The binder covers a mostly helical face of a DUF3860 domain-containing protein, along with neighboring loops and part of a strand. This surface mixes hydrophobic side chains with charged ones, many of them arginines.

Target sequence: MGRPSRWSDERKANREQAEWIVGWLRENGPATTPEIVDALRSEGRAVRAHILQRALRKSPFVHRVGSETGVRGEVSRWAFGVEEDTRP

The starting design is a 72-residue minibinder with three helices: MSAEEILRAARRFMREIKESGLSRREAEERARRFLDKIEDALEEEVPGDVADIIIAGFRYHLRDFIESLSAQ

Predicted structure:
Amino acid sequence: MGRPSRWSDERKANREQAEWIVGWLRENGPATTPEIVDALRSEGRAVRAHILQRALRKSPFVHRVGSETGVRGEVSRWAFGVEEDTRP
Amino acid sequence: MSAEEILRAARRFMREIKESGLSRREAEERARRFLDKIEDALEEEVPGDVADIIIAGFRYHLRDFIESLSAQ
């Protein structure tokens, strides 16, 4: 048991990547999940698409603005910001 | 506390801090304390990599607000 520094370093890397993802979306969105993954890859970073999509779906600080037909089927499009004014 | 309750508290905090009239320094200190609590609580309810992305979104919204105070 214990907290090896390797796990702490992964936690820091995940946080840095998370900051990059949201910052990129804030500057360049709306964007689909594959577009975000591709942007990460162009910077030499990787994220599993299903983890990204799960986080974006659960977060109240981004919201889905639609879905599109992509190369591998339907994909969600995400925007930075809270979803609030589409309700009656 | 569930993840949904934690995230609603974060949204409520954003609304309240925007209405608070706090100085930039006070807002930064209050936001830092709240972020620490929310990060700890959320990590107990969802996987850490999922939590990291959600918290980054919250942090960006707080940063935007605090920057607006210094622009005044």

All structures and outcomes here are computational predictions, with no experiment to confirm them. Each trial makes replacements in the incumbent, the best design so far, which changes only if it is beaten.

## Trial 1

What do D49S, I53W and F58W do together? In the binder's third helix, Asp49 touches target Ile51, Ile53 rests on target Ala18, Ile21, Leu52 and Ala55, and Phe58 meets target Phe61.

Result: Computed binding goes down sharply. Both tryptophans keep the old contacts, and Trp53 adds target Leu56, but Ser49 only grazes target Asn14. Binder contacts with target Arg54, Lys58 and Pro60 are lost, suggesting that the larger rings shift the binder.

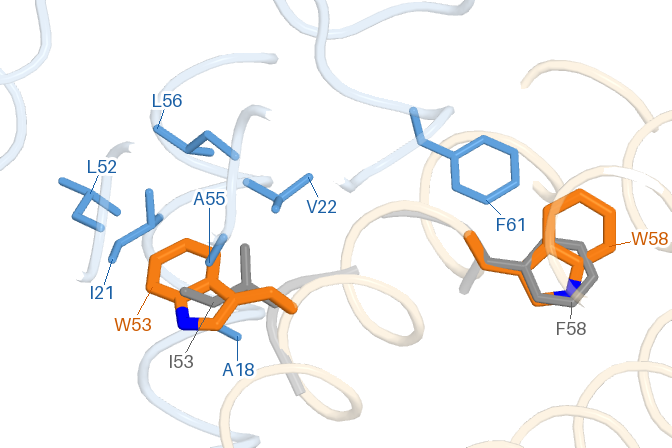
I53W and F58W near target Ile21, Leu56 and Phe61, with old side chains gray, new ones orange and target residues blue. Only one of the repeated predictions is pictured each time, with dashes for its possible hydrogen bonds; the text goes by what most predictions agree on, which may be fewer bonds.

## Trial 2

How does the third helix take D52I, I54W and A56V? Its Asp52 lies against target Arg15, its Ile54 against target Lys58, Ser59 and Phe61, and its Ala56 against target Ala18 and Val22.

Result: Computed binding goes down a long way. Ile52 adds target Ala18 and Val56 adds target Glu19, while Trp54 trades target Lys58 and Ser59 for Pro60. Binder Ile53 loses target Ile21, so the added bulk may keep the helix from settling.

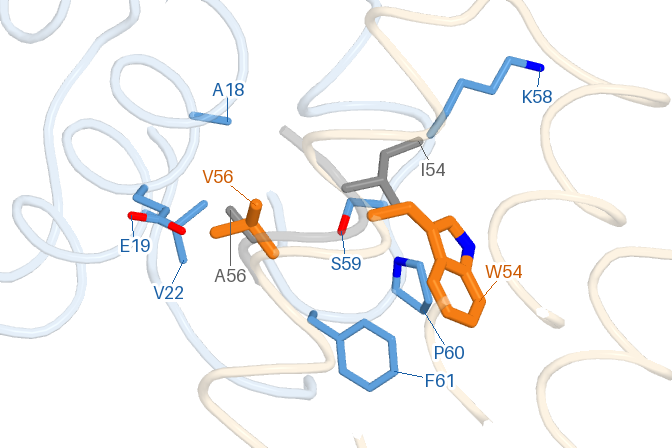
I54W and A56V with target Ala18, Val22, Pro60 and Phe61.

## Trial 3

What comes of E39R? Glu39, in the binder's second helix, forms a salt bridge with target Arg15.

Result: Computed binding holds about level, and the incumbent stays. Arg39 lies against target Arg15 despite their like charges, while the binder's first helix gains contacts with target Lys58 and Pro60. The bridge appears dispensable, though those gains could mask a cost.

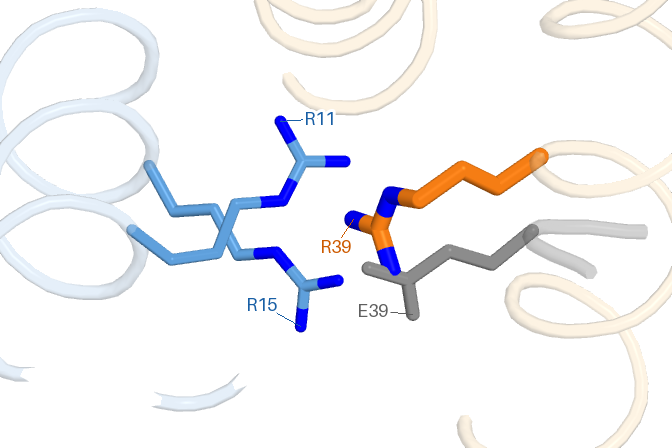
E39R beside target Arg11 and Arg15.

## Trial 4

What follows from A56K, R59L and Y60V? Binder Ala56 faces target Ala18 and Val22, binder Arg59 pairs with target Glu19, and binder Tyr60 spans target Glu19, Val22, Gly23, Arg26 and Phe80.

Result: There is a steep drop in computed binding. The binder has no reliably predicted placement, so new contacts cannot be read. A long, charged lysine facing hydrophobic residues is a plausible cause, but a salt bridge and an aromatic ring are removed too.

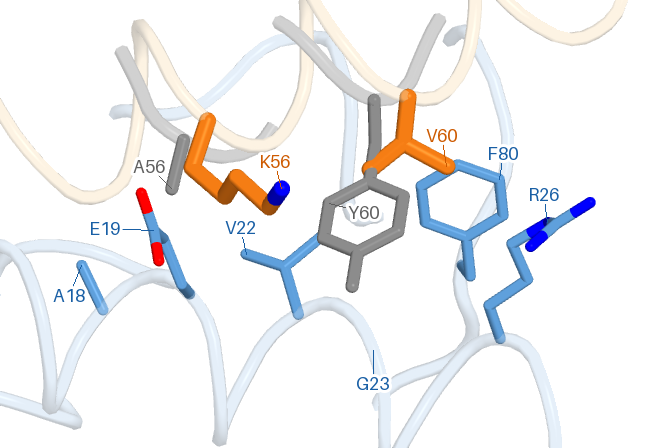
Y60V and A56K with target Ala18, Val22, Arg26 and Phe80.

## Trial 5

What does D52A do alone? Binder Asp52 rests against target Arg15 without forming a salt bridge.

Result: Computed binding goes up, and this design becomes the incumbent. Ala52 touches target Asn14, binder Asp40 gains a salt bridge with target Arg11, and binder Tyr60 hydrogen-bonds to the backbone of target Glu19. A small, helix-favoring residue probably seats better here than a carboxylate that is partly shielded from water and unpaired.

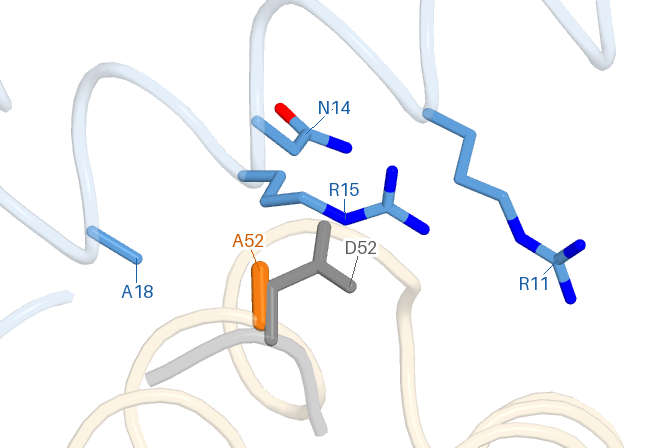
D52A among target Arg11, Asn14, Arg15 and Ala18.

## Trial 6

What is the effect of Y60Q? Binder Tyr60 now combines that hydrogen bond with its packing across target Glu19, Val22, Gly23, Arg26 and Phe80.

Result: Computed binding barely moves, so the tyrosine remains. Gln60 keeps only target Arg26 and Phe80, while binder Met14 picks up target Phe61. The ring seems less important than its broad footprint suggests.

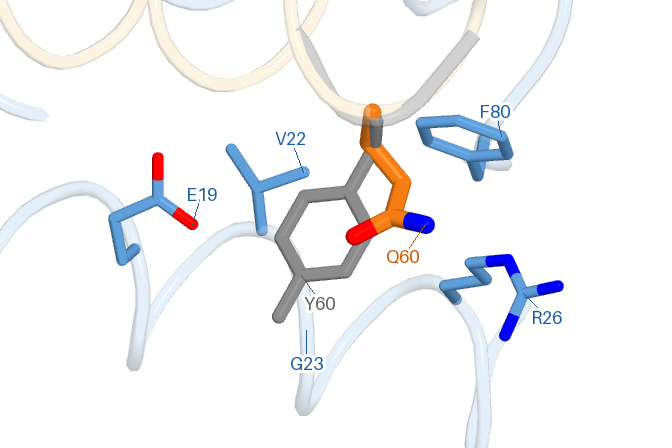
Y60Q near target Glu19, Val22, Arg26 and Phe80.

## Trial 7

How do A10L, P47N and D49S fare? Binder Ala10, in the first helix, touches target Phe61. Binder Pro47, in the loop before the third helix, meets target Arg54, and binder Asp49 meets target Ile51.

Result: Down goes computed binding, by a wide margin. Leu10 still reaches target Phe61, but Asn47 has no lasting partner and Ser49 makes only glancing contacts. The bridge from binder Asp40 to target Arg11 also disappears. Losing the rigid proline may loosen the loop, though its share cannot be separated.

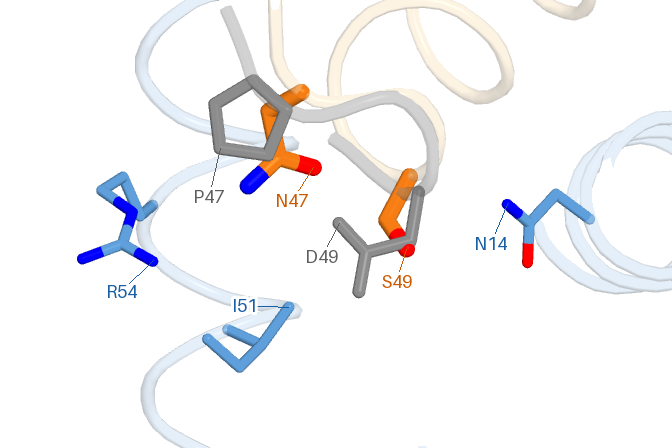
D49S and P47N with target Asn14, Ile51 and Arg54.

## Trial 8

What happens with D49N, A52Y and A56F? Along the binder's third helix, Asp49 touches target Ile51, Ala52 touches target Asn14, and Ala56 touches target Ala18 and Val22.

Result: Computed binding goes down heavily. Tyr52 hydrogen-bonds to target Arg11 and Phe56 spreads across target Arg15, Ala18, Glu19 and Val22, while Asn49 only brushes the surface. Despite their extra contacts, two rings in place of methyl groups may wedge the helices apart.

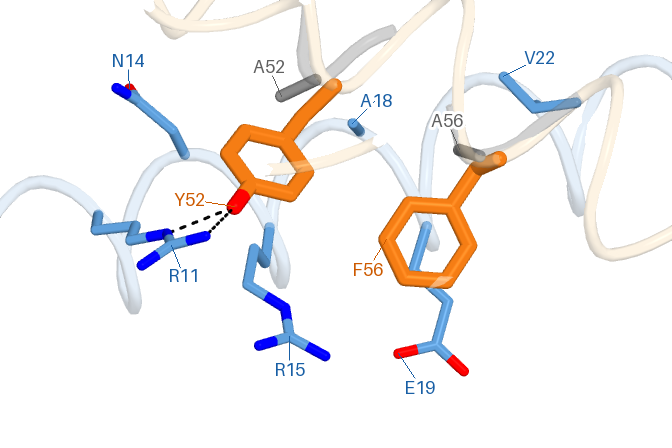
A56F and A52Y against target Arg11, Arg15, Ala18 and Val22.

## Trial 9

What about A56G by itself? The methyl group of binder Ala56 nestles against target Ala18 and Val22.

Result: This single replacement sends computed binding far down. Gly56 hardly reaches target Ala18, Glu19 or Val22. Removing the methyl probably leaves a gap, and glycine also tends to destabilize a helix.

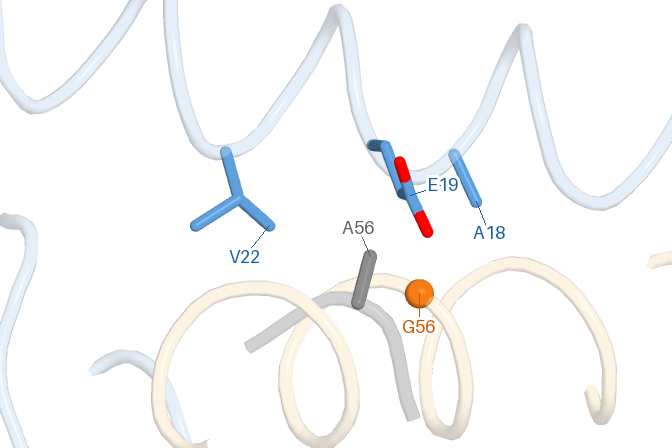
A56G opposite target Ala18, Glu19 and Val22.

## Trial 10

Where do G48L, I54E and D64E lead? Binder Gly48 skims target Asn14, binder Ile54 lies on target Ala55, Lys58, Ser59 and Phe61, and binder Asp64 pairs with target Arg26.

Result: Computed binding goes down markedly. Leu48 reaches target Glu10, and Glu64 preserves the Arg26 bridge. Glu54 gains a salt bridge with target Lys58 and a backbone hydrogen bond with target Ser59, but leaves target Ala55 and Phe61. These polar links may not repay the lost hydrophobic packing, although I54E is not tested alone.

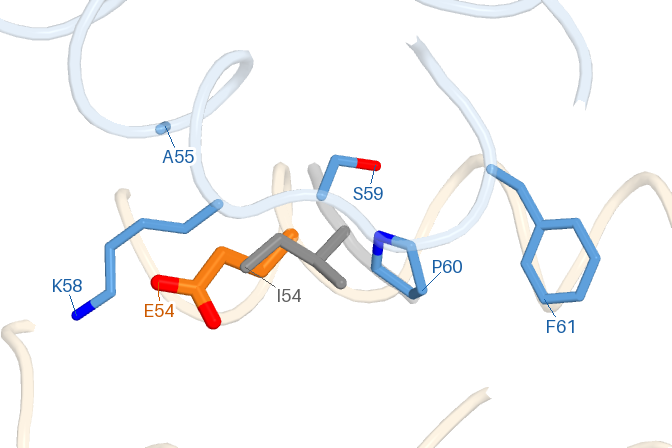
I54E beside target Ala55, Lys58, Ser59 and Phe61.

## Trial 11

What do A3K, D49F and F58L bring? Ala3, at the start of the binder's first helix, has no regular partner. Binder Asp49 touches only target Ile51, and binder Phe58 meets target Phe61.

Result: Computed binding goes up, and all three replacements enter the incumbent. Phe49 settles among target Asn14, Gln17, Ile21, Val47, Ile51, Leu52 and Ala55. Lys3 hydrogen-bonds to the backbone of target Arg57 and lies along target Lys58, Ser59 and Pro60, while Leu58 keeps target Phe61. Filling a largely hydrophobic pocket that aspartate, serine and asparagine leave open is a likely contribution, but the credit belongs to the set.

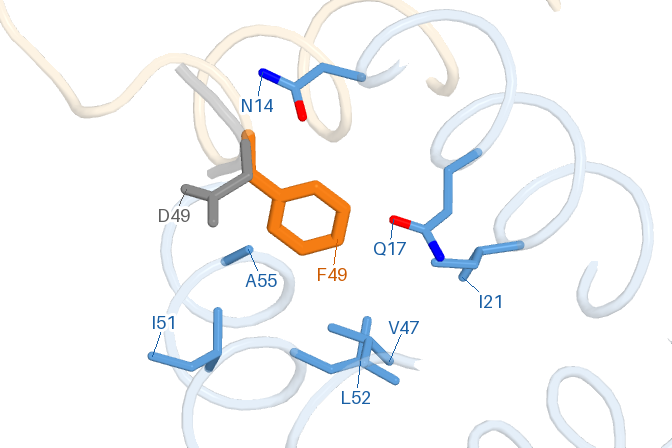
D49F among target Asn14, Gln17, Ile21, Val47, Ile51, Leu52 and Ala55.

## Trial 12

What does V50T change? Val50, early in the binder's third helix, leans on target Ala55 and Lys58.

Result: Computed binding is essentially unchanged, and valine stays. Thr50 keeps both contacts, presumably because it has nearly the same branched shape and the site tolerates a hydroxyl.

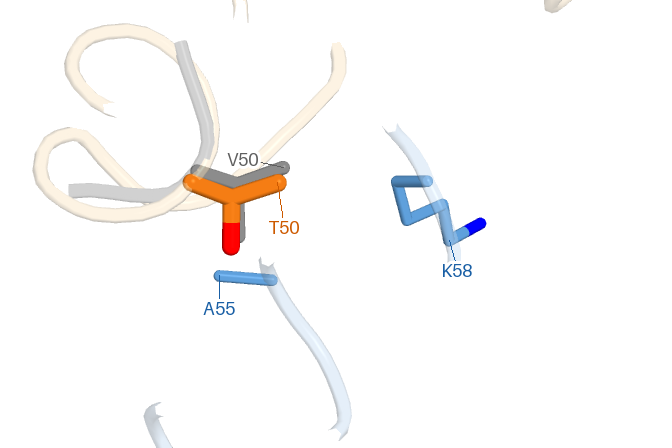
V50T next to target Ala55 and Lys58.

## Trial 13

How do K3R, G48T and H61F combine? Binder Lys3 holds the backbone of target Arg57 and lines target Lys58 through Pro60. Binder Gly48 skims target Asn14, and binder His61 touches target Phe61.

Result: The combination takes computed binding down. Arg3 adds a hydrogen bond to the backbone of target Ser59, Thr48 rests on target Asn14, and the new binder Phe61 adds target Val82. These contacts do not explain the decline.

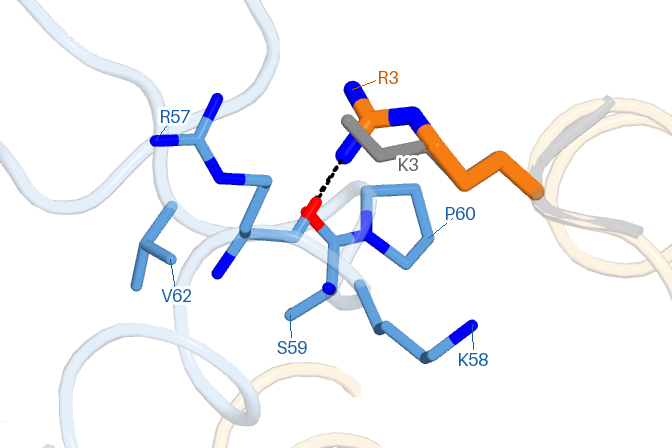
K3R along target Arg57, Lys58, Ser59 and Pro60.

## Trial 14

What is the outcome of R32G, V50T and A51V? Binder Val50 touches target Ala55 and Lys58, whereas binder Arg32, in the second helix, and Ala51, in the third, make no sustained target contact.

Result: Computed binding stays about where it is, and none is adopted. Thr50 retains both partners, and Gly32 and Val51 remain off the interface, which probably explains their tolerance. Binder Glu43 loses target Arg11 at no evident cost.

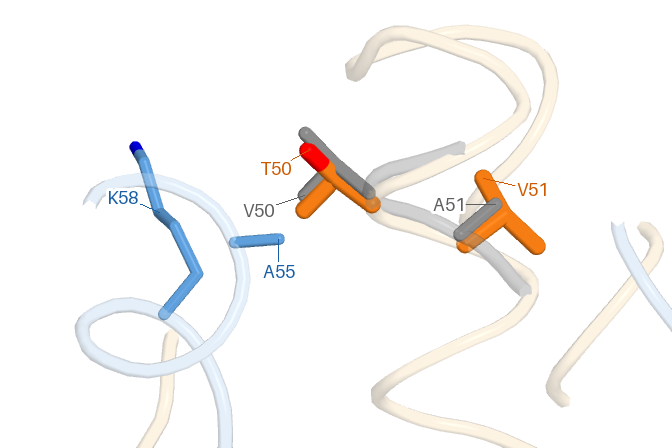
V50T and A51V with target Ala55 and Lys58.

## Trial 15

What do R24G, E39R and R59K amount to? Binder Arg24, in the second helix, has no stable target contact. Binder Glu39 bridges to target Arg11 and Arg15, and binder Arg59 pairs with target Glu19 while lying near target Arg15.

Result: No appreciable change in computed binding follows, and the incumbent stands. Gly24 stays clear of the target, and Lys59 keeps the Glu19 bridge. Arg39 sits against target Arg15, and binder Asp40 and Glu43 both lose target Arg11. These charge pairs seem to contribute little, perhaps because water competes for them.

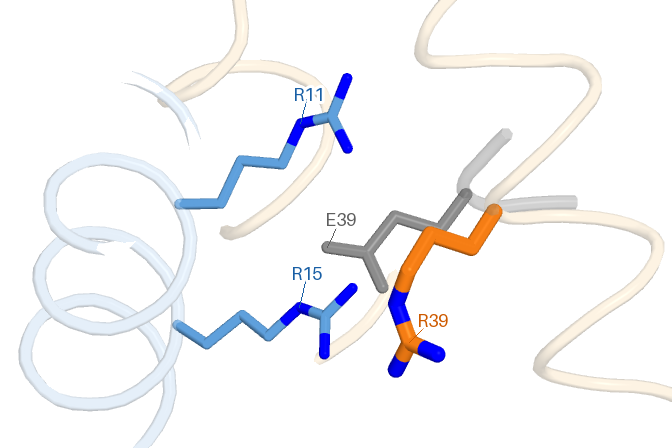
E39R near target Arg11 and Arg15.

## Trial 16

How does Y60Q behave in the present incumbent? Binder Tyr60 still hydrogen-bonds to the backbone of target Glu19 and covers target Val22, Gly23, Arg26 and Phe80.

Result: Once more computed binding is about even, and tyrosine is kept. Gln60 touches just target Arg26 and Phe80, again suggesting that the ring and its hydrogen bond are optional.

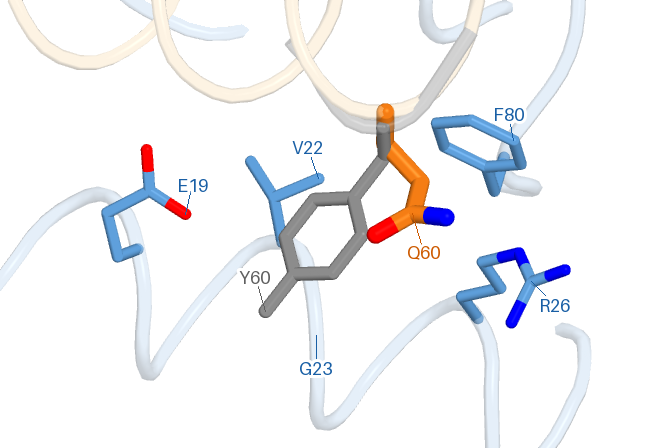
Y60Q with target Glu19, Val22, Gly23, Arg26 and Phe80.

## The final design

The best design comes from trial 11 and carries A3K, D49F, D52A and F58L. Its computed binding is far above that of the starting design, and its interface is predicted with confidence.

Final sequence: MSKEEILRAARRFMREIKESGLSRREAEERARRFLDKIEDALEEEVPGFVAAIIIAGLRYHLRDFIESLSAQ

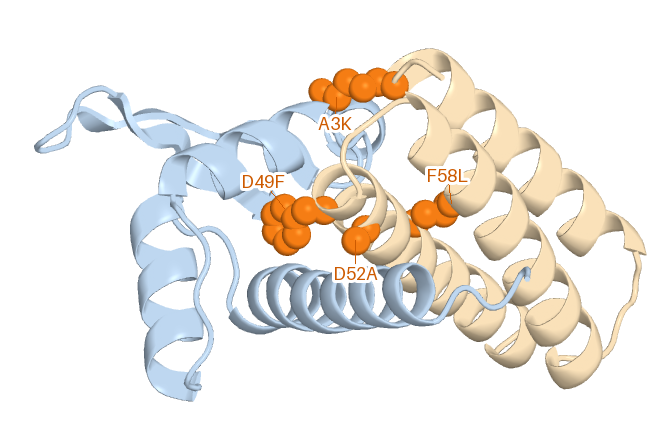
The final complex, with the target pale blue, the binder pale orange and side chains that differ from the start as orange spheres.

## What this target wants

The predictions favor a third helix that fits closely and supplies hydrophobic packing. Binder Phe49 fills the pocket around target Ile21, Val47 and Leu52, with binder Ile53 beside it on target Ala18, Ile21, Ala55 and Leu56. Binder Ile54 lies along target Lys58 and Ser59, binder Leu58 covers target Phe61, and binder Lys3 reaches the backbone of target Arg57. Support for these choices comes from combined replacements.

The clearest single preferences are for alanine at binder positions 52 and 56, where it beats aspartate and glycine, respectively. Every combination with a larger residue at either position lowers computed binding. So do those with tryptophan at binder positions 53, 54 or 58, glutamate at 54, or serine or asparagine at 49, making these choices worth avoiding.

There is more freedom at binder position 39, which accepts either charge, at 50, which accepts threonine, and at 60, which accepts glutamine. Overall, the predictions favor matching side-chain size to the available space over simply adding contacts or salt bridges.